The target is a DUF433 domain-containing protein from Nitrospirota.

Target sequence: MTEKNLLKRIVINPKIMLGKPVIKGTRLPVEIIVEKIAYGETKEGLKKDYPFLTDEDIKAALLYAAKRLAHEEVYAA

Starting antibody Fv, each chain numbered sequentially: VH: QVQLVQSGAEVKKPGASVKVSCKASGYTFILSDISWVRQAPGQGLEWMGWIRPINGDTSYNQKLQGRVTMTTDTSTSTAYMELRSLRSDDTAVYYCARAPSHEPRLFLYWGQGTLVTVSS VL: DIVMTQSPDSLAVSLGERATINCKSSQSLDDDDDVPPDLTWYQQKPGQPPKLLIYWASNRFSGVPDRFSGSGSGTDFTLTISSLQAEDVAVYYCQSGDDDSITFGQGTKLEIK

This is the structural model for those sequences.
Amino acid sequence: MTEKNLLKRIVINPKIMLGKPVIKGTRLPVEIIVEKIAYGETKEGLKKDYPFLTDEDIKAALLYAAKRLAHEEVYAA
Amino acid sequence: QVQLVQSGAEVKKPGASVKVSCKASGYTFILSDISWVRQAPGQGLEWMGWIRPINGDTSYNQKLQGRVTMTTDTSTSTAYMELRSLRSDDTAVYYCARAPSHEPRLFLYWGQGTLVTVSS
Amino acid sequence: DIVMTQSPDSLAVSLGERATINCKSSQSLDDDDDVPPDLTWYQQKPGQPPKLLIYWASNRFSGVPDRFSGSGSGTDFTLTISSLQAEDVAVYYCQSGDDDSITFGQGTKLEIK
Repeated sequence: MTEKNLLKRIVINPKIMLGKPVIKGTRLPVEIIVEKIAYGETKEGLKKDYPFLTDEDIKAALLYAAKRLAHEEVYAA
Repeated sequence: QVQLVQSGAEVKKPGASVKVSCKASGYTFILSDISWVRQAPGQGLEWMGWIRPINGDTSYNQKLQGRVTMTTDTSTSTAYMELRSLRSDDTAVYYCARAPSHEPRLFLYWGQGTLVTVSS
Repeated sequence: DIVMTQSPDSLAVSLGERATINCKSSQSLDDDDDVPPDLTWYQQKPGQPPKLLIYWASNRFSGVPDRFSGSGSGTDFTLTISSLQAEDVAVYYCQSGDDDSITFGQGTKLEIK
């Protein structure tokens, strides 16, 4: 799966969470996924808390955060 | 496995207070919210409020008229709900429930319930 | 506050038959096309705490049997049990609201006919 296709799982819509980057089709902000991983949450733990979440969604959230920190232009769908 | 274990049944007189505990295990306590819901005998579910352990934020049902306080002790992974100025119509089973961050309306796991009886 | 109204208040269904429980919200629960309605279903068996069944109107929670399904949009939502089993005797609640005002339907009692 290419980086561009993976990043399409992240959307920015002003009507959803005040324009925060979220997982497509959800209200879950990327930052919450990153924060939970920083506190030691596993992929399995995340999917228990967010039953709609896929491995690809988690990868997309982490990749999006990395691109933003690198000051790269990131196109969320 | 996620568990929420609540304190035992209480019998109180009108005007007293009650404090129900809810000990959480099987997840990282500060990363989820705790909601409290009560159910009077033979009645439906009534949301009481929630607390966010990471920062102490709360939201309370206005119908409780400011009689409720929710707290946590993160060192013991325990949430508390205190209801003051008890009346007979506060007789209910009190539940705690775990909700994920940003989904405070999604009660994934529930405690076993605590019966509080308020009688003269 | 969003008022959640369930129908019927009680319902008796024969084993193996379809059971249908309706929930109506006082306001539309629709968001943009990209986000499902924030409507949740719980099951409460006698003497037990509630259990999560369905979230976002149609998503089954982990461990919920396939005979349970949810549907609907706008203000009208349905919980369906495609083939009723004895263990499905319970009260069913729908739920919605916002973060500061969470509301439940009044409940629907399901019994074996």

Every structure and every change in binding here is a prediction, not a measurement.

The first mutant swaps heavy His102 to Phe and light Asn59 to Phe. In CDR-H3, the histidine rests on target Ile32; in CDR-L2, the asparagine has no steady partner. Can you tell whether this damages the interface?

Result: No, binding likely benefits, and this becomes the reference. Heavy Phe102 meets target Ile32 and Glu35, light Phe59 covers target Thr26 and Phe52, and light Pro36 gains contacts, including a backbone hydrogen bond to target Arg27. The rings probably bury more nonpolar surface.

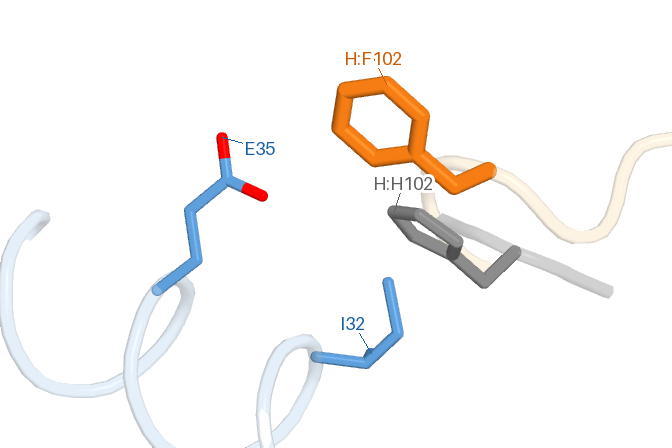
Heavy His102 to Phe by target Ile32 and Glu35, old binder overlaid on the new pose, with old side chains gray, new ones orange and target residues blue. Only one of the repeated predictions is pictured each time, with dashes for its possible hydrogen bonds; the text counts only contacts that most of the models share.

Now take heavy Ile54 to Leu and light Phe59 to Leu. The CDR-H2 isoleucine touches target Tyr39, the phenylalanine target Thr26 and Phe52. Does this make a weaker binder?

Result: Yes, far weaker by prediction. No reliable complex emerges. Both sites stay hydrophobic, so shape may matter more than greasiness.

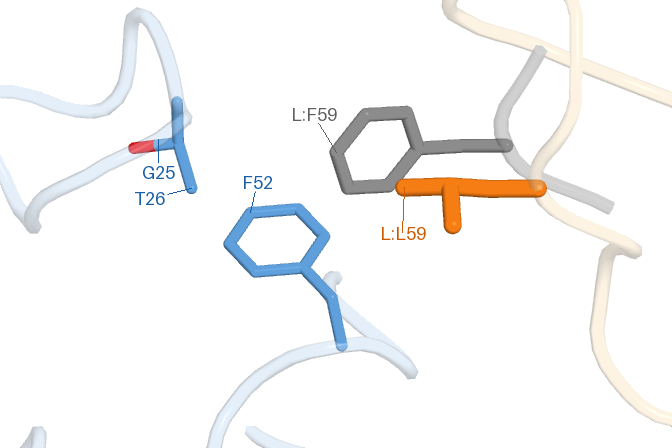
Light Phe59 to Leu, with target Gly25, Thr26 and Phe52.

Heavy Ser101 grazes target Ile32 and Lys36, while light Tyr55, in the framework, lies against target Phe52. What follows from heavy Ser101 to Tyr with light Tyr55 to Asn?

Result: Predicted binding becomes much weaker, with no dependable pose. A bulky ring might crowd the serine's site, or asparagine might leave target Phe52 poorly covered.

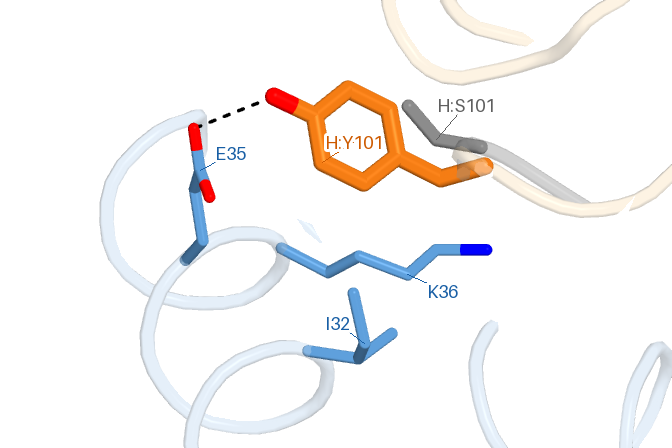
Heavy Ser101 to Tyr, with target Ile32, Glu35 and Lys36.

Consider heavy Leu31 to Asp and heavy Ile54 to Val. Both original residues touch target Tyr39; the CDR-H1 leucine also meets target Glu41 and hydrogen-bonds through the backbone to target Lys36. Is the interface damaged?

Result: Yes, binding likely suffers badly, and the docking becomes uncertain. Both swaps remove hydrophobic surface, and aspartate may be repelled by the target's nearby glutamates.

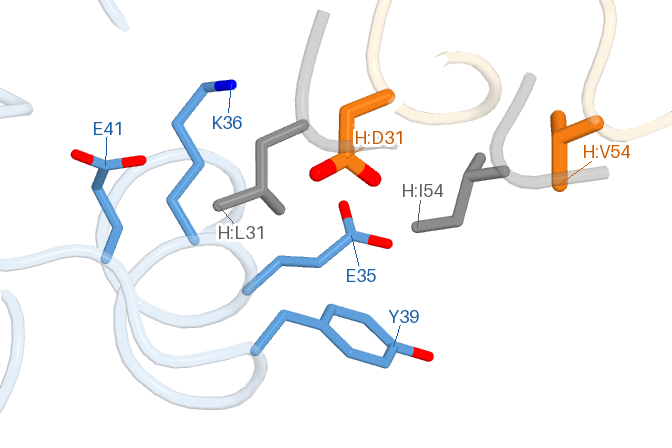
Heavy Leu31 to Asp and Ile54 to Val, with target Glu35, Lys36, Tyr39 and Glu41.

Suppose heavy Ile54 to Leu, beside target Tyr39, comes with light Phe59 to Tyr, beside target Thr26 and Phe52. Is this binder weaker than the reference?

Result: Yes, it is predicted to be weaker. Heavy Leu54 still reaches target Tyr39. Light Tyr59 keeps target Phe52 and hydrogen-bonds to the backbone of target Gly25, but gives up Thr26. Since the same heavy swap fares worse alongside light Leu59, a ring seems preferable to leucine here.

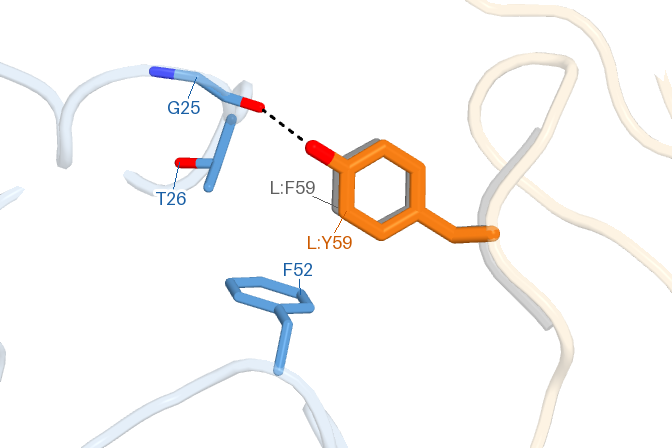
Light Phe59 to Tyr, with target Gly25, Thr26 and Phe52.

Light Val35, in CDR-L1, touches target Ile16 and Arg27. Light Trp56, in CDR-L2, spans target Thr26, Arg27, Leu28, Tyr50 and Phe52. What consequence do light Val35 to Met and Trp56 to Glu have?

Result: Computed binding drops sharply, leaving no trustworthy pose. Glutamate probably cannot replace a broad ring on this partly hydrophobic patch, though methionine may share the blame.

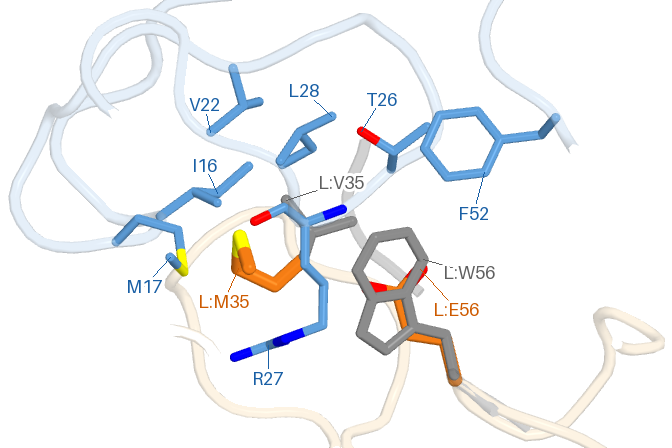
Light Val35 to Met and Trp56 to Glu, overlaid on the earlier pose, with target Ile16, Met17, Val22, Thr26, Arg27, Leu28 and Phe52.

Try light Asp32 to Tyr with light Trp56 to Ser. The aspartate only brushes target Asn13; the tryptophan covers the patch around target Phe52. Would you expect harm to the interface?

Result: Yes, binding likely suffers greatly, and no convincing complex forms. Serine adds no charge, so lost packing is a plausible cause, as is the added bulk of tyrosine.

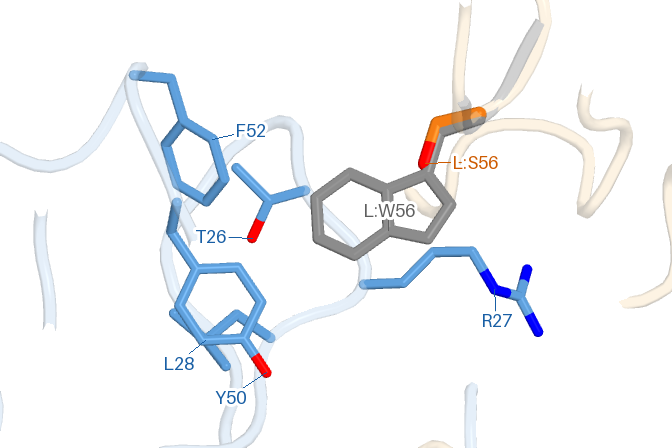
Light Trp56 to Ser, overlaid on the earlier pose, with target Thr26, Arg27, Leu28, Tyr50 and Phe52.

Heavy Leu31 contacts target Lys36, Tyr39 and Glu41, and heavy Phe102 contacts target Ile32 and Glu35. Do heavy Leu31 to Gln and Phe102 to Ile weaken the binder?

Result: Yes, the prediction is far weaker. Heavy Gln31 keeps target Lys36 and Tyr39 and adds a hydrogen bond to the backbone of Glu35. Heavy Ile102 meets target Pro29 and Ile32, while light Trp56 loses target Tyr50. The new bond may not repay the lost hydrophobic bulk.

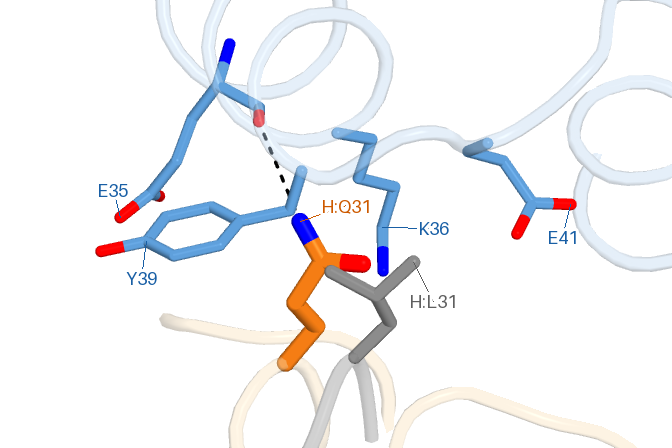
Heavy Leu31 to Gln, with target Glu35, Lys36, Tyr39 and Glu41.

Next come heavy Leu31 to Ala and heavy Leu108 to Ile. The former leucine lies on target Tyr39 and Glu41; the latter, in CDR-H3, on target Asp49. What happens to binding?

Result: It is expected to become much weaker, and the pose is unresolved. Alanine may be too short to reach target Tyr39, and isoleucine's earlier branching may fit poorly.

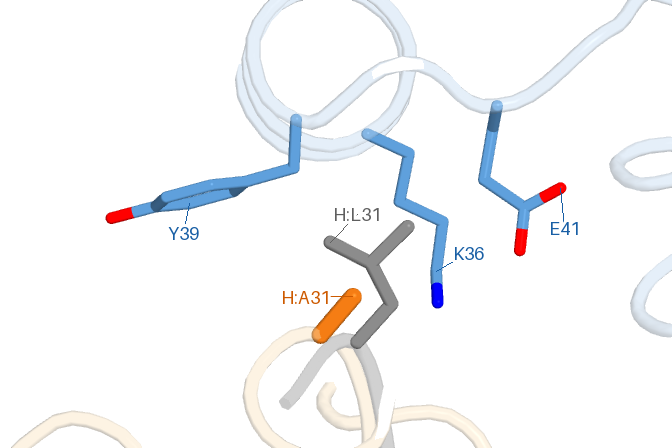
Heavy Leu31 to Ala, with target Lys36, Tyr39 and Glu41.

Light Asp30 forms a salt bridge with target Arg27, and light Tyr55 rests on target Phe52. Do light Asp30 to Tyr and Tyr55 to Asp damage the interface?

Result: Yes, binding likely suffers severely, with no credible docking. The binder gives up a charge pair and puts an acid beside a hydrophobic ring; either could be costly.

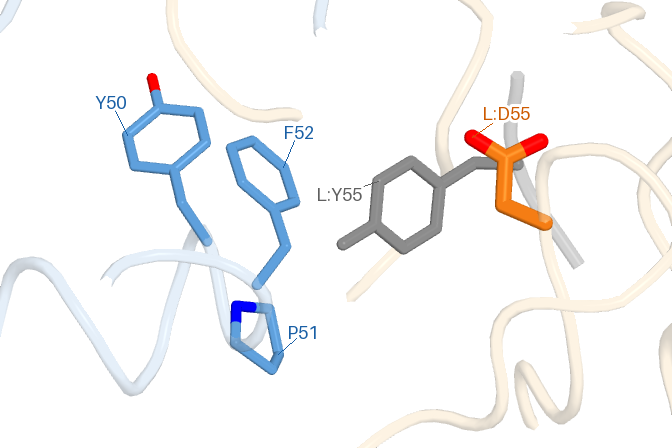
Light Tyr55 to Asp, with target Tyr50, Pro51 and Phe52.

Take light Asp32 to Gly and light Asp98 to Ser. The former aspartate skims target Asn13; the latter, in CDR-L3, has no lasting contact. Is the binder weaker?

Result: No, it is predicted to be stronger, and becomes the reference. Light Gly32 only grazes target Ile16 and light Ser98 stays unengaged, so contacts do not explain the gain. Shedding surplus charge or freeing the loop might.

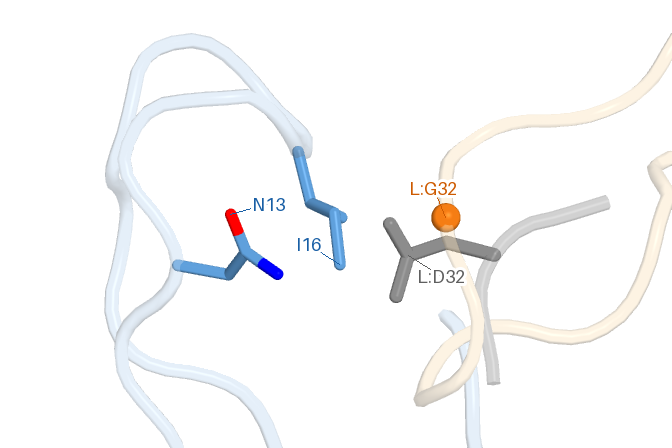
Light Asp32 to Gly, with target Asn13 and Ile16.

Heavy Leu108 sits against target Asp49, and light Trp56 still spans the patch around target Phe52. What do heavy Leu108 to Arg and light Trp56 to Leu do?

Result: Modelled binding becomes far weaker. Arginine could in principle pair with target Asp49, but no firm pose appears. Even hydrophobic leucine may be no substitute for tryptophan's flat face, although the arginine clouds that inference.

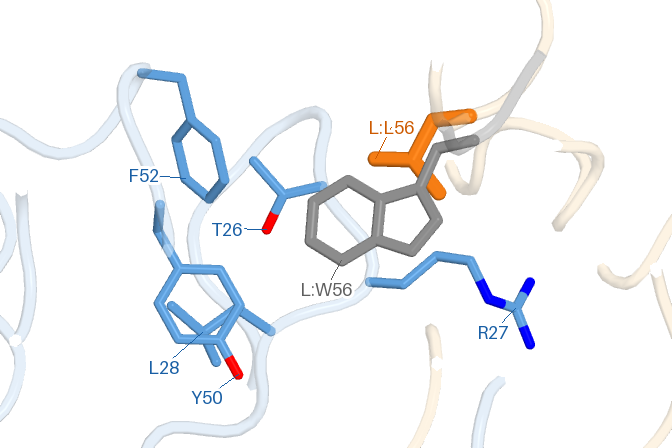
Light Trp56 to Leu, overlaid on the earlier pose, with target Thr26, Arg27, Leu28, Tyr50 and Phe52.

Heavy Tyr109 brushes target Lys48, as light Gly32 does target Ile16. Can you tell whether heavy Tyr109 to Leu with light Gly32 to Val harms the interface?

Result: Yes, binding likely suffers greatly. Light Val32 gains packing on target Lys15 and Ile16, but heavy Leu109 has no steady partner and light Phe59 loses target Thr26. Valine may restrict the loop, or the tyrosine may have supported CDR-H3.

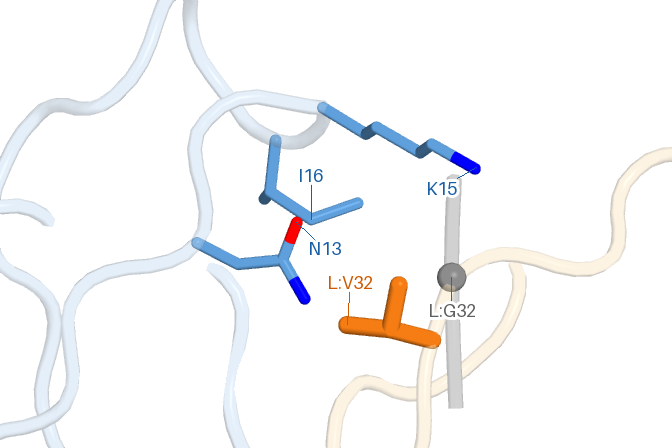
Light Gly32 to Val, with target Asn13, Lys15 and Ile16.

Light Val35 lies on target Ile16 and Arg27, and light Pro37 just reaches that arginine. Do light Val35 to Phe and Pro37 to Ser make a weaker binder?

Result: Yes, weaker in the prediction. Light Phe35 meets target Ile16, Met17 and Val22 but leaves Arg27, which light Ser37 only grazes. Losing that packing, or proline's stiffness, may outweigh the new contacts.

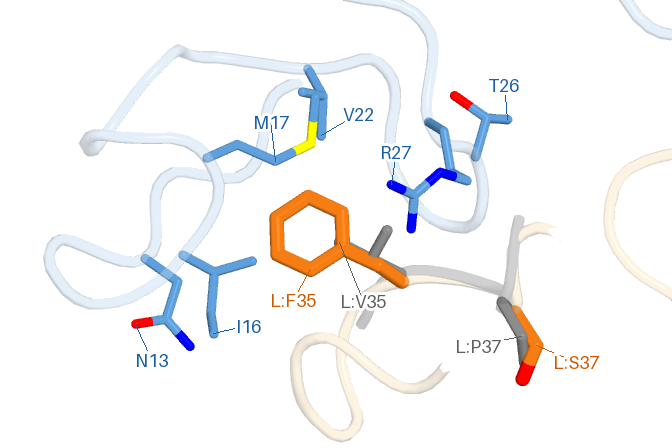
Light Val35 to Phe and Pro37 to Ser, with target Asn13, Ile16, Met17, Val22, Thr26 and Arg27.

Heavy Glu103 packs against and hydrogen-bonds to target Tyr50, while light Asp38 leans on target Arg27. What consequence do heavy Glu103 to Asp and light Asp38 to Ser have?

Result: Predicted binding becomes stronger, making this the reference. Heavy Asp103 has no steady contact, and light Ser38 hardly reaches target Arg27. Elsewhere, heavy Thr28 gains target Tyr39 and a hydrogen bond to Glu41, heavy Leu31 trades target Glu41 for Glu35, and heavy Ile54 and Pro100 lose their packing. The shorter side chains may let the binder settle differently.

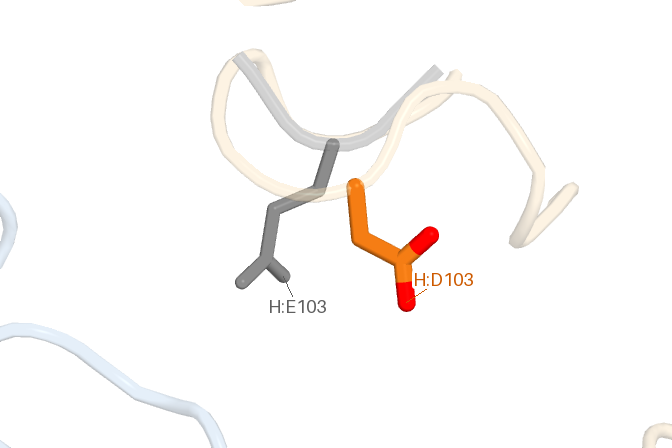
Heavy Glu103 to Asp, old binder overlaid on the new pose, with no target residue close enough to draw.

Heavy Phe102 now nestles among target Met17, Arg27, Leu28, Pro29, Ile32 and Tyr50. Light Pro36 lies along target Gly25 to Arg27, with a backbone hydrogen bond to the arginine. Do heavy Phe102 to Trp and light Pro36 to Asn damage the interface?

Result: Yes, binding likely suffers badly, and no pose is reliable. Tryptophan may overfill the pocket, or the loop may lose its shape without proline.

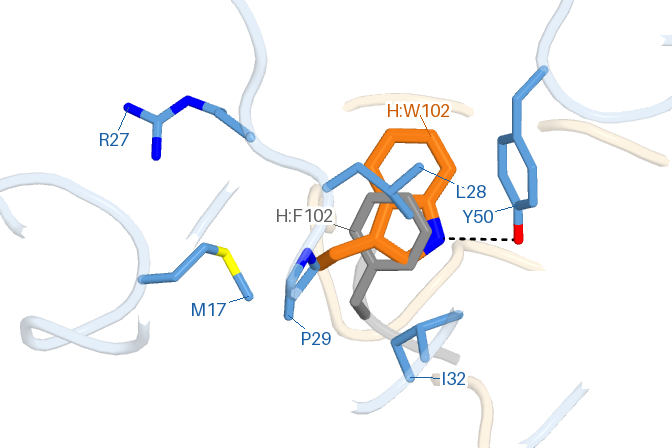
Heavy Phe102 to Trp, with target Met17, Arg27, Leu28, Pro29, Ile32 and Tyr50.

The best design overall carries heavy Phe102 and Asp103 with light Gly32, Ser38, Phe59 and Ser98. It is predicted to bind far better than the start, with a confidently modelled interface.

Final sequence: VH: QVQLVQSGAEVKKPGASVKVSCKASGYTFILSDISWVRQAPGQGLEWMGWIRPINGDTSYNQKLQGRVTMTTDTSTSTAYMELRSLRSDDTAVYYCARAPSFDPRLFLYWGQGTLVTVSS VL: DIVMTQSPDSLAVSLGERATINCKSSQSLDDGDDVPPSLTWYQQKPGQPPKLLIYWASFRFSGVPDRFSGSGSGTDFTLTISSLQAEDVAVYYCQSGSDDSITFGQGTKLEIK

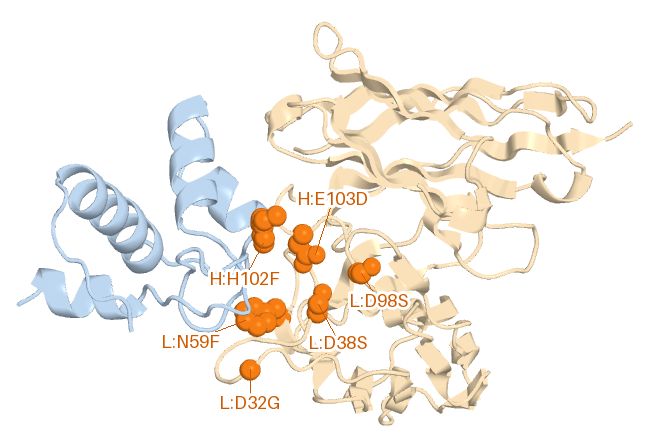
The final complex, target pale blue and binder pale orange, with side chains that differ from the start as orange spheres.

So what does this target want? The predictions favor phenylalanine at heavy 102, in the pocket around target Leu28, Pro29 and Ile32, and aromatic cover for target Phe52 from light Tyr55, Trp56 and Phe59. They favor hydrophobic heavy Ile30 and Leu31 against target Tyr39 on its helix, and compact light Val35 and Pro36 along the loop bearing target Arg27. Salt bridges persist from light Asp31 to target Arg27 and from heavy Arg98 to target Asp49, which heavy Leu108 also touches.

Around this core, the predictions favor small, uncharged residues at light 32, 38 and 98, and aspartate at heavy 103. They argue against stripping rings from the patch around target Phe52, putting small or polar residues at heavy 31, and adding bulk to CDR-L1 just to gain contacts. Because the swaps come in pairs, these preferences for single positions remain inferences.